Redesigning a three-helix minibinder against a phage protein from Brevibacillus laterosporus

The target is a phage protein from Brevibacillus laterosporus, of which the chain shown may be a single domain.

Target sequence: MAKYRKKPVVIEAEQLTVEMCQKNAGFANPFKVGHKILYIYYYTDCAVIGTLEGEIKAEIGDWIITGIKGEKYPCKPDIFEATYEVVE

Starting binder, 93 residues: SRELRALLRQIYRSARRAQRRGESLPAVLGPFSVLIIEVMTRFDDDLESLQNIVQALKDVAAARSAREIDRRHRALERAVDRAERRHAARLAQ

In silico complex, binder last:
Amino acid sequence: MAKYRKKPVVIEAEQLTVEMCQKNAGFANPFKVGHKILYIYYYTDCAVIGTLEGEIKAEIGDWIITGIKGEKYPCKPDIFEATYEVVE
Amino acid sequence: SRELRALLRQIYRSARRAQRRGESLPAVLGPFSVLIIEVMTRFDDDLESLQNIVQALKDVAAARSAREIDRRHRALERAVDRAERRHAARLAQ
């Protein structure tokens, strides 16, 4: 069975903070994935991220990652720190 | 459009009322949600306009004086007007 290594990809990420939730609470922030416009909906203590397959809740402390196609998804901070590094 | 103008007027009145009462605006007001839904529907292919309108709405919600509300509401009106012009230009193509 052949083994493969995934080519490295640089992504953008932002950690969800209390300040972000309070600043954006009650609003929907748009973003684009292909031809579709999806939204992040903010509450005072969390965010709900629109995806092509539905909605995913992000908790304070989670990293919101923007993938190469523009898709957004949450990542727990311990997983993010174990799997991603700063690019200089 | 006539509907977007009516919503903008409702937002202005609600922001001034909240400012007079010392209240936070976005957590309590339906007109913000209605405008957001309307622009999401109307400008569903124009990310830049949607981003600008949402930011202008956040700026109105954060204003703390009548003068700041007036200034930021005019900026919101300009963002909506620009989105309408861009939409009209797209339909003409």

The structures and the effects on binding described here were all computed by a structure prediction model; they are reasonable guesses, not measurements.

The first mutant carried two substitutions in the binder, aspartate 44 to serine and leucine 57 to arginine. It ranked far worse than the starting design, which remained the template. Asp44, in the loop between helices 2 and 3, had only grazed the target's Ile37. Leu57, on helix 3, had rested against the target's Phe27. With both changed, the model no longer placed the binder reliably. A likely reason is that arginine put a positive charge where a greasy side chain had met an aromatic ring.

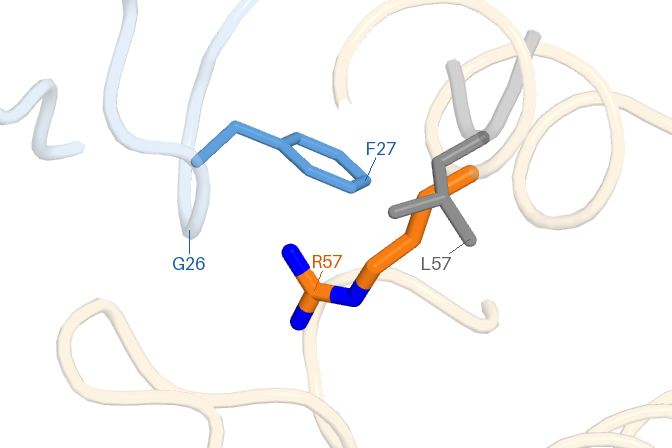
Leucine 57 to arginine, with the old side chain in gray, the new one in orange and the target's Gly26 and Phe27 in blue. Dashes in these pictures mark polar contacts in a single prediction; the text counts only contacts that most of the models share.

The next mutant paired aspartate 46 to leucine with glutamine 51 to isoleucine. Its computed binding was essentially unchanged, so the template stayed as it was. Asp46, in the loop, lost its faint contact with target Ile37, and residue 51, on helix 3, kept only a light touch on Pro30. The binder also shifted. Ser33 now hydrogen-bonded through its side chain to the backbone of target Ala28, while Phe32, Ile36 and Met40 let go of Phe27 and Tyr39. Gains and losses may have roughly cancelled.

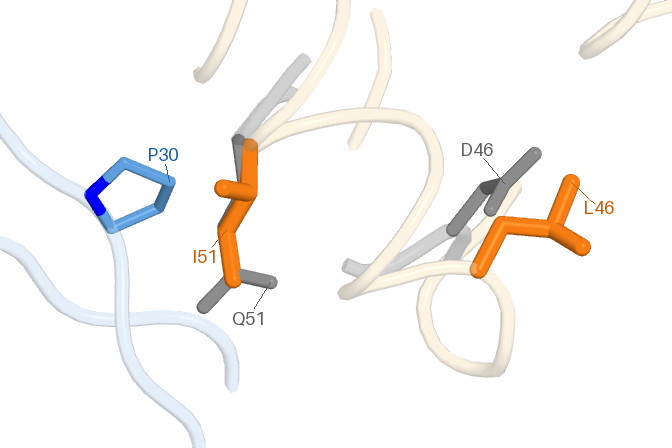
Glutamine 51 to isoleucine and aspartate 46 to leucine, with the target's Pro30.

Four substitutions came together in the following mutant: isoleucine 36 to phenylalanine, methionine 40 to isoleucine, valine 54 to glutamine and leucine 57 to isoleucine. It ranked worse, and the template was kept. On helix 2, residue 36 exchanged target Phe27 for Ala28 and Tyr39, while residue 40 stayed on Tyr39. On helix 3, Gln54 gained a side-chain hydrogen bond to the backbone of Ala28, and Ile57 still met Phe27. Phe32 lost its hold on Phe27. The contacts do not show which change was responsible.

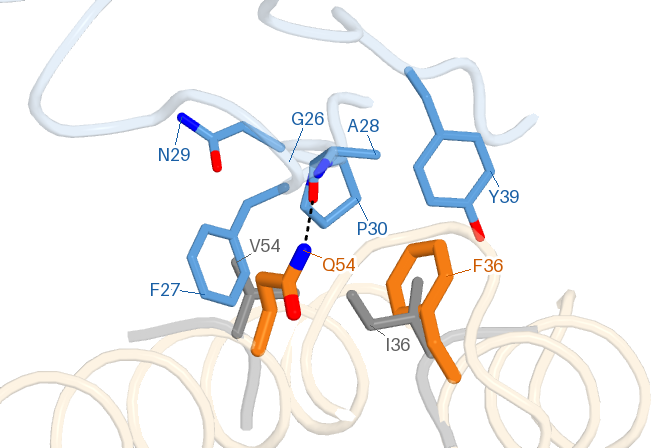
Valine 54 to glutamine and isoleucine 36 to phenylalanine, with the target's Gly26, Phe27, Ala28, Asn29, Pro30 and Tyr39.

Leucine 47 to phenylalanine was then combined with leucine 57 to glutamine. This mutant ranked better and became the new template, carrying both substitutions. Residue 47, at the start of helix 3, kept its four target neighbors, Pro30, Phe31, Lys32 and Ile37, whereas Gln57 only brushed Phe27. The binder shifted again: Ser33 bonded to the backbone of Ala28, and Val34 reached Tyr39 and Tyr41, at the cost of the contacts made by Phe32, Ile36 and Met40. The new set of helix 2 contacts may account for the gain, but the two substitutions cannot be separated.

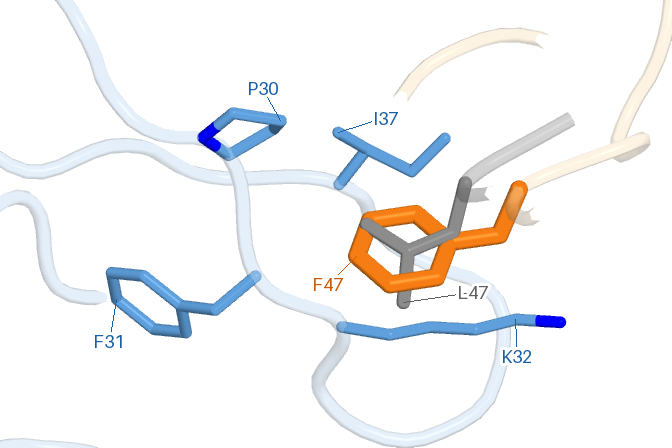
Leucine 47 to phenylalanine, with the target's Pro30, Phe31, Lys32 and Ile37.

From this template, a mutant took threonine 41 to valine, aspartate 45 to histidine, phenylalanine 47 to asparagine and lysine 58 to arginine. The predicted effect was strongly negative, and none of the four was kept. Thr41 had touched target Ile37, Asp45 had lain near Lys32, and Lys58, on helix 3, had hydrogen-bonded to Asn24 and Asn29 while lying along Phe27. No dependable placement survived. Asparagine, small and polar, is probably a poor substitute for phenylalanine among Pro30, Phe31 and Ile37, though the other three changes may share the blame.

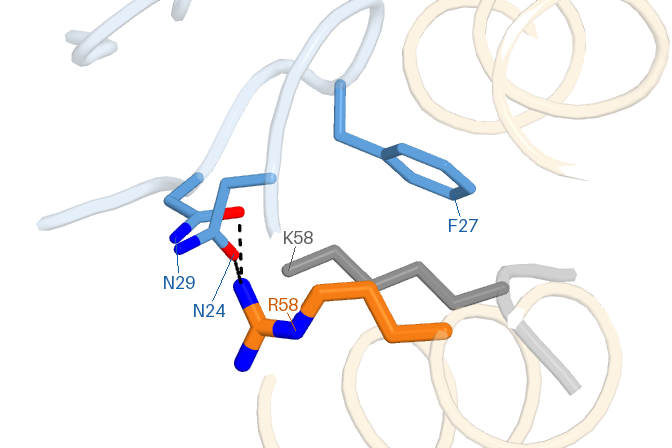
Lysine 58 to arginine, with the target's Asn24, Phe27 and Asn29.

Threonine 41 to serine and glutamine 57 to leucine made up the next mutant. Computed binding went up, and the template now carried Ser41, Leu57 and the earlier Phe47. Ser41, near the end of helix 2, still touched target Ile37. Leu57 restored the original residue and its full contact with Phe27, which glutamine had only brushed. Recovering a nonpolar partner for that ring is a plausible source of the gain, although the serine may have contributed.

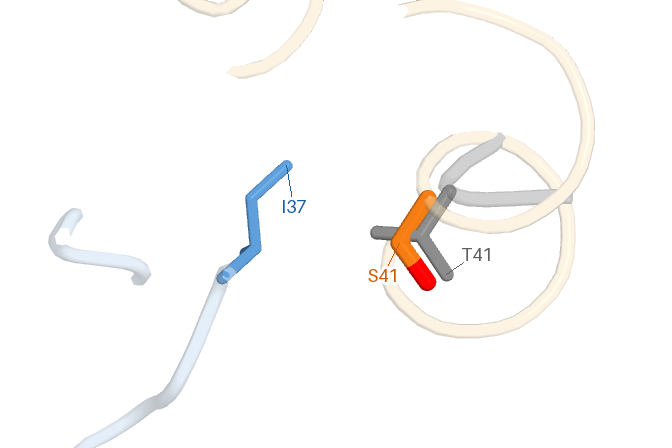
Threonine 41 to serine, with the target's Ile37.

Serine 33 to glutamate and alanine 61 to valine were tried next. The pair is expected to reduce affinity severely, so the template did not change. Val61, on helix 3, stayed against target Phe27 as alanine had. Glu33, on helix 2, lost the hydrogen bond to the backbone of Ala28 and made no steady contact. The binder moved, with Val34 leaving Tyr39 and Tyr41 and Ile37 leaving Ala28. Glutamate is larger than serine and negatively charged, which probably made it a poor stand-in.

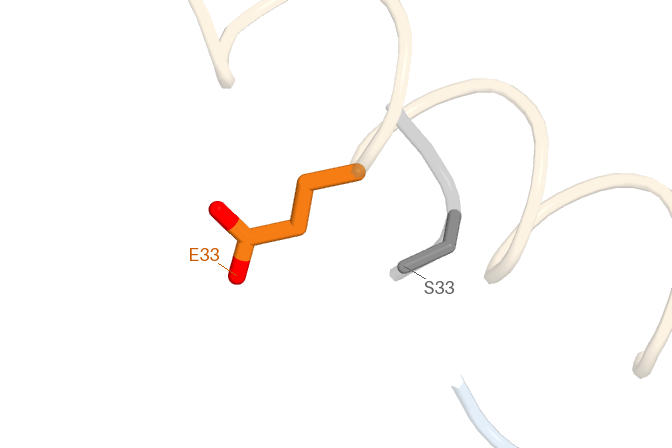
Serine 33 to glutamate, with the old binder laid onto the mutant's pose and no target residue close enough to draw.

Another mutant joined glycine 30 to aspartate, phenylalanine 47 to isoleucine, lysine 58 to glycine and alanine 61 to glycine. It ranked worse, and the template held. Asp30, on helix 2, sat more firmly on target Gly26 and Phe27, and Ile47 kept all four neighbors of Phe47. Gly58, however, lost the hydrogen bonds to Asn24 and Asn29 and most of the contact with Phe27, and Gly61 lost its own contact there. Glycine has no side chain to supply such contacts, which may explain the decline.

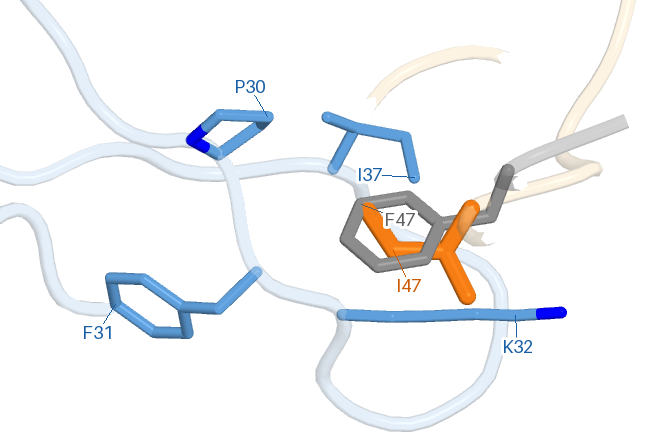
Phenylalanine 47 to isoleucine, with the target's Pro30, Phe31, Lys32 and Ile37.

Lysine 58 to tyrosine and alanine 61 to leucine, both on helix 3, formed the next pair. The mutant ranked far worse, leaving the template in place. In the template, Lys58 bonded to target Asn24 and Asn29 and lay on Phe27, with Ala61 on the same ring. The mutant had no trustworthy pose. Both new side chains are bulkier than the ones they replaced, so crowding around Phe27 is possible, but the two effects cannot be told apart.

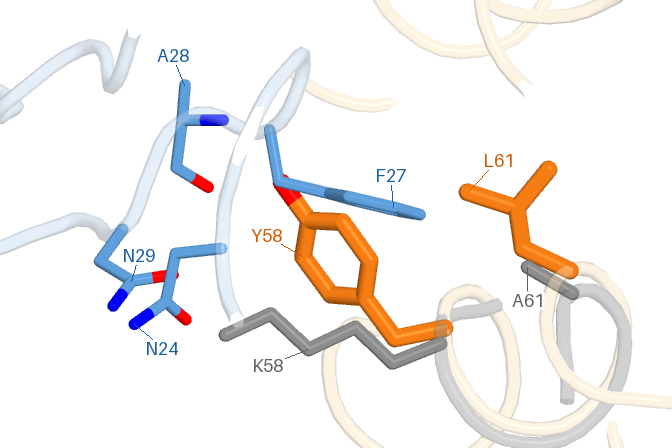
Lysine 58 to tyrosine and alanine 61 to leucine, with the mutant laid onto the template's pose beside the target's Asn24, Phe27, Ala28 and Asn29.

Proline 26 to glutamate, proline 31 to phenylalanine, phenylalanine 47 to tyrosine and leucine 57 to lysine were then made together. This mutant is expected to hurt binding badly, and it was set aside. The two prolines, on helix 2, had only grazed target Phe27 and Gly26. Phe47 had filled the area around Pro30, Phe31, Lys32 and Ile37, and Leu57 had met Phe27. The model lost confidence in where the binder sat. Lysine's charge against Phe27 is a likely contributor, as arginine's may have been at the same position.

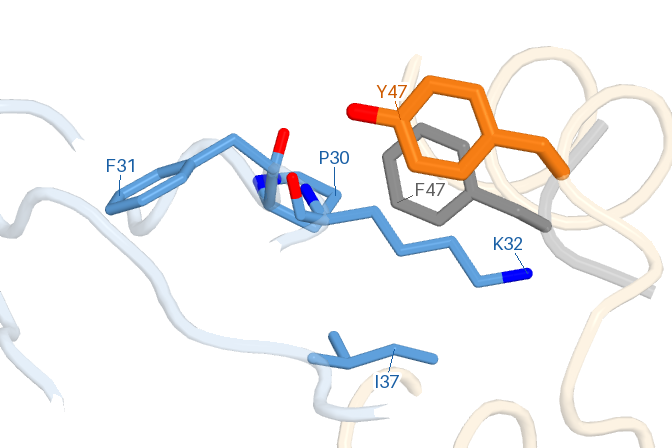
Phenylalanine 47 to tyrosine, with the mutant laid onto the template's pose beside the target's Pro30, Phe31, Lys32 and Ile37.

Glycine 30 to valine was paired with phenylalanine 47 to tryptophan. Computed binding went down sharply, and the template was retained. Gly30 had lightly touched target Gly26 and Phe27, and Phe47 had contacted Pro30, Phe31, Lys32 and Ile37. No convincing pose emerged to show what replaced those contacts. Both substitutions add bulk, and either may have been too large for its place.

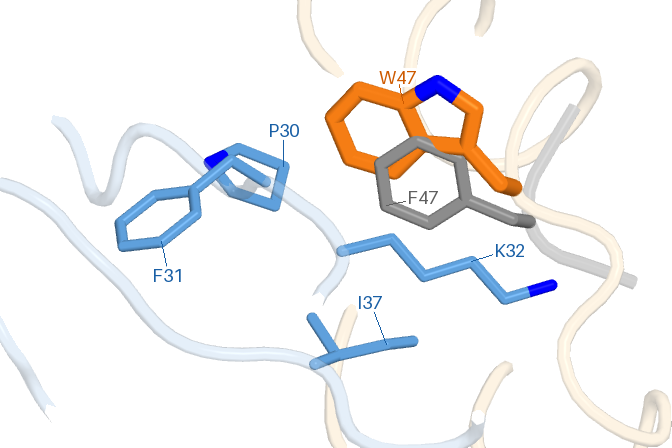
Phenylalanine 47 to tryptophan, with the target's Pro30, Phe31, Lys32 and Ile37.

The following mutant held serine 33 to proline, glutamate 38 to methionine, aspartate 45 to valine and lysine 58 to valine. It ranked far worse, and the template stood. Glu38, on helix 2, had only skimmed target Tyr39, and Asp45 had lain near Lys32. Ser33 and Lys58 had supplied hydrogen bonds, to the backbone of Ala28 and to Asn24 and Asn29. Neither proline nor valine has a side chain that can form such bonds, a probable reason why the interface was no longer predicted with confidence.

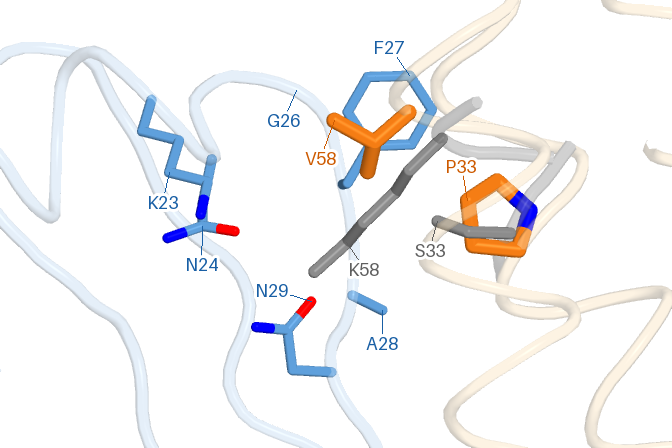
Lysine 58 to valine and serine 33 to proline, with the target's Lys23, Asn24, Gly26, Phe27, Ala28 and Asn29.

Glycine 30 to serine and serine 33 to aspartate, both on helix 2, were tested together. The predicted effect was again strongly negative, so neither was adopted. The template's Gly30 lay lightly by target Gly26 and Phe27, and its Ser33 bonded to the backbone of Ala28. The mutant's placement was too uncertain to read. A negative charge at position 33 may be unwelcome, as glutamate there had also suggested, but Ser30 could have added to the harm.

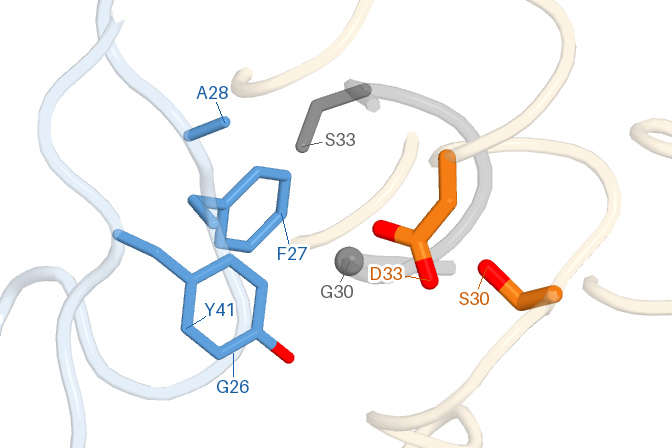
Serine 33 to aspartate and glycine 30 to serine, with the mutant laid onto the template's pose beside the target's Gly26, Phe27, Ala28 and Tyr41.

Serine 33 to valine, glutamate 38 to tryptophan, aspartate 45 to proline and valine 54 to isoleucine came next. The mutant ranked worse, and the template was unchanged. Val33 touched target Phe27 and Ala28 but could not form serine's hydrogen bond. Trp38 found no steady partner, Pro45 moved onto Ile37, and Ile54 stayed on Pro30. Contacts by Val34, Ile37 and Ser41 were lost. The missing polar contact at position 33 may be part of the reason.

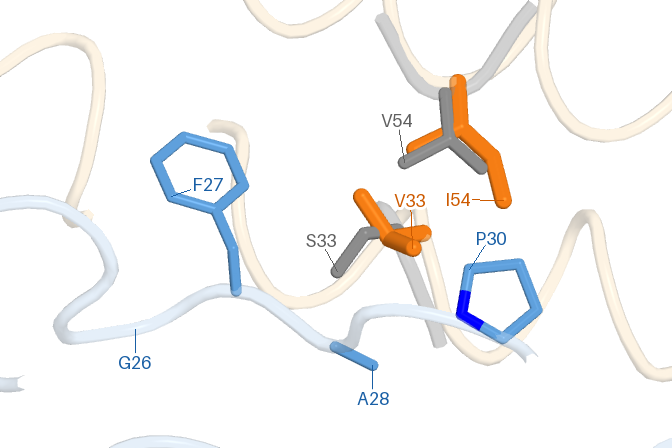
Serine 33 to valine and valine 54 to isoleucine, with the target's Gly26, Phe27, Ala28 and Pro30.

Arginine 9 to proline, arginine 42 to glutamate, phenylalanine 47 to leucine and aspartate 59 to asparagine were combined next. This mutant ranked better, and all four substitutions passed into the template. Positions 9, 42 and 59, on helices 1, 2 and 3, touched no target residue before or after. Leu47, the original residue restored, kept Pro30, Phe31, Lys32 and Ile37. Asp45, itself unaltered, now contacted Lys32, with a hydrogen bond from its backbone, and also hydrogen-bonded to His35. Those gains may have helped, but the contacts do not say which substitution mattered.

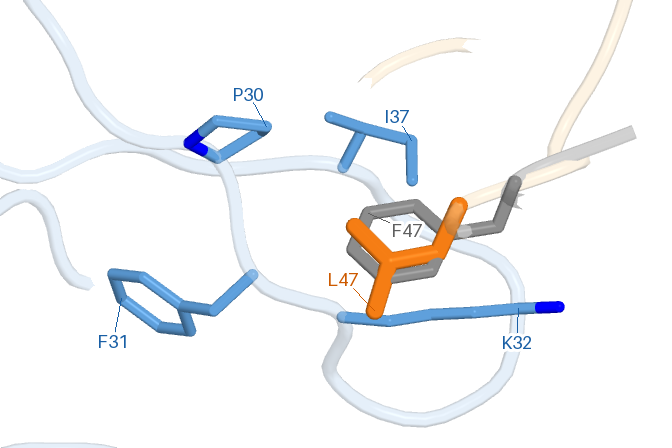
Phenylalanine 47 to leucine, with the target's Pro30, Phe31, Lys32 and Ile37.

Leucine 50 to arginine and lysine 58 to leucine, both on helix 3, followed. The mutant is expected to bind far more weakly, and the template was kept. Leu50 had lain on target Pro30, while Lys58 had bonded to Asn24 and Asn29 and covered Phe27. The model gave no reliable pose. The pair placed a charge where a nonpolar residue had been and removed the polar group that served the asparagines; either could be to blame.

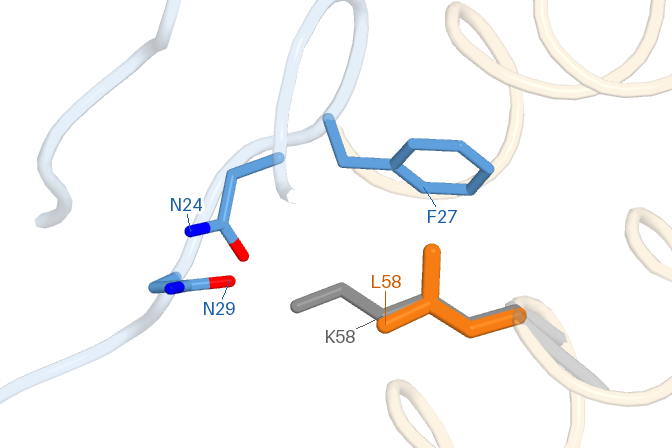
Lysine 58 to leucine, with the mutant laid onto the template's pose beside the target's Asn24, Phe27 and Asn29.

Proline 26 to tyrosine and glycine 30 to asparagine were introduced on helix 2. The mutant ranked far worse, despite contacts that looked richer, and the template remained. Tyr26 lay against target Lys23, and Asn30 formed side-chain hydrogen bonds to the backbone of Lys23 and Ala25 while touching Gly26 and Phe27. In exchange, Val34 lost Tyr39 and Tyr41, and Ile37 lost Pro30. The new polar contacts apparently did not make up for those nonpolar ones.

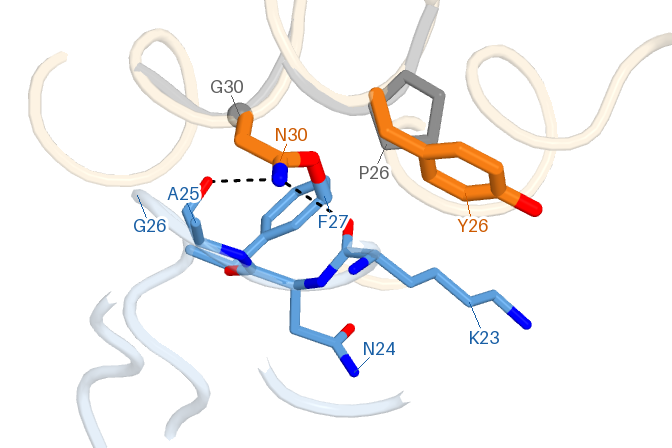
Glycine 30 to asparagine and proline 26 to tyrosine, with the old binder laid onto the mutant's pose beside the target's Lys23, Asn24, Ala25, Gly26 and Phe27.

Leucine 47 to methionine was joined with leucine 57 to arginine. Computed binding fell steeply, and the template did not change. Met47 retained target Pro30, Phe31, Lys32 and Ile37. Arg57 stayed on Phe27 and even gained a side-chain hydrogen bond to the backbone of Gly26. Since most contacts persisted, they do not explain the size of the drop; the cost of setting a charge against Phe27 is one possibility.

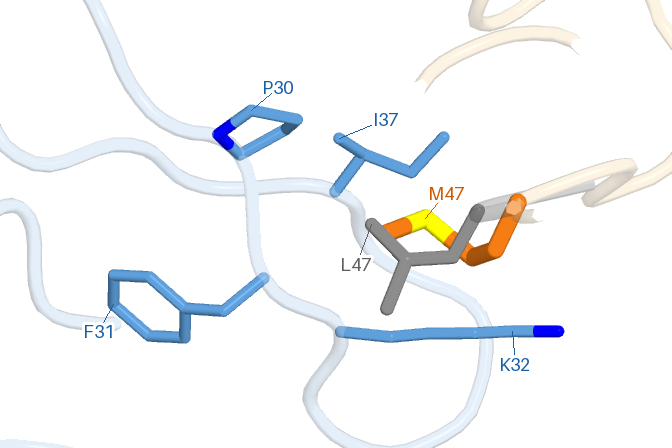
Leucine 47 to methionine, with the target's Pro30, Phe31, Lys32 and Ile37.

Leucine 29 to methionine and leucine 47 to isoleucine made another pair. The mutant ranked about level with the template, which was not replaced. Met29, on helix 2, pressed more fully on target Phe27, and Gln51 gained a side-chain hydrogen bond to the backbone of Pro30. Ile47 kept Pro30, Phe31 and Lys32 but lost Ile37, and Val34 lost Tyr39. The small gains and losses may have balanced.

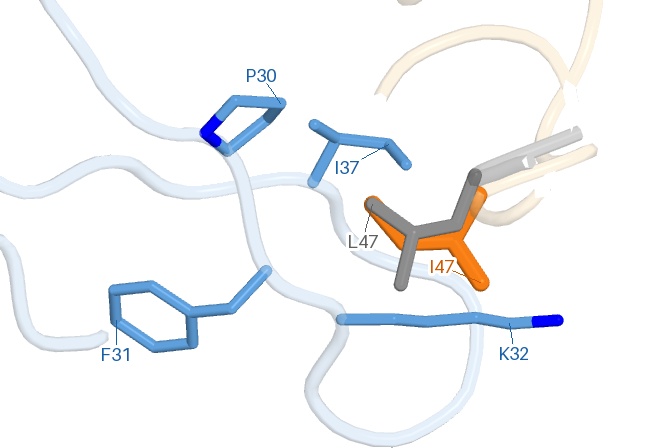
Leucine 47 to isoleucine, with the target's Pro30, Phe31, Lys32 and Ile37.

The best design was therefore the mutant that brought in Pro9, Glu42, Leu47 and Asn59. It ranked far better than the starting binder, from which it differs at only four positions: arginine 9 to proline, threonine 41 to serine, arginine 42 to glutamate and aspartate 59 to asparagine. Positions 47 and 57 had both returned to leucine.

Best design: SRELRALLPQIYRSARRAQRRGESLPAVLGPFSVLIIEVMSEFDDDLESLQNIVQALKNVAAARSAREIDRRHRALERAVDRAERRHAARLAQ

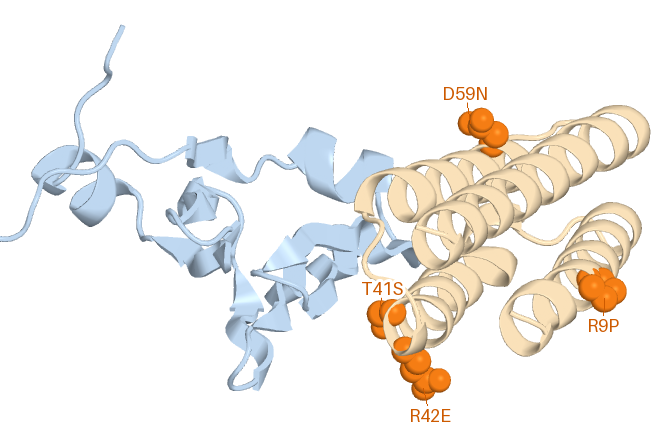
The whole complex, with the target in pale blue, the binder in pale orange and the side chains that differ from the start as orange spheres.

For this target, the predictions favor a binder that covers the strand residues from Phe27 to Ile37 with nonpolar side chains and adds a few well-placed polar contacts. Position 57 faces Phe27 and suits leucine; every mutant with arginine or lysine there ranked far worse, always with another substitution present. Position 47 should be nonpolar and of moderate size. Leucine and phenylalanine both appeared in improved designs and isoleucine in one that held level, while asparagine, tyrosine and tryptophan appeared only in mutants that fell far behind. Leucine at 50, on Pro30, and valine 34 and isoleucine 37, reaching Tyr39 and its neighbors, complete the nonpolar surface.

Among the polar positions, serine 33 is favored for its hydrogen bond to the backbone of Ala28; glutamate, aspartate, proline and valine all accompanied losses. Lysine 58 is favored for serving Asn24, Asn29 and Phe27 together, and none of its five replacements appeared in an improved mutant. Aspartate 45 suits the positively charged Lys32 and also reaches His35. Small residues look safest at 30 and 61, where no substitution accompanied a gain. Because substitutions were always made in groups, these preferences are best held as well-supported guesses, and the benefit of the changes at 9, 42 and 59, away from the target, remains unexplained.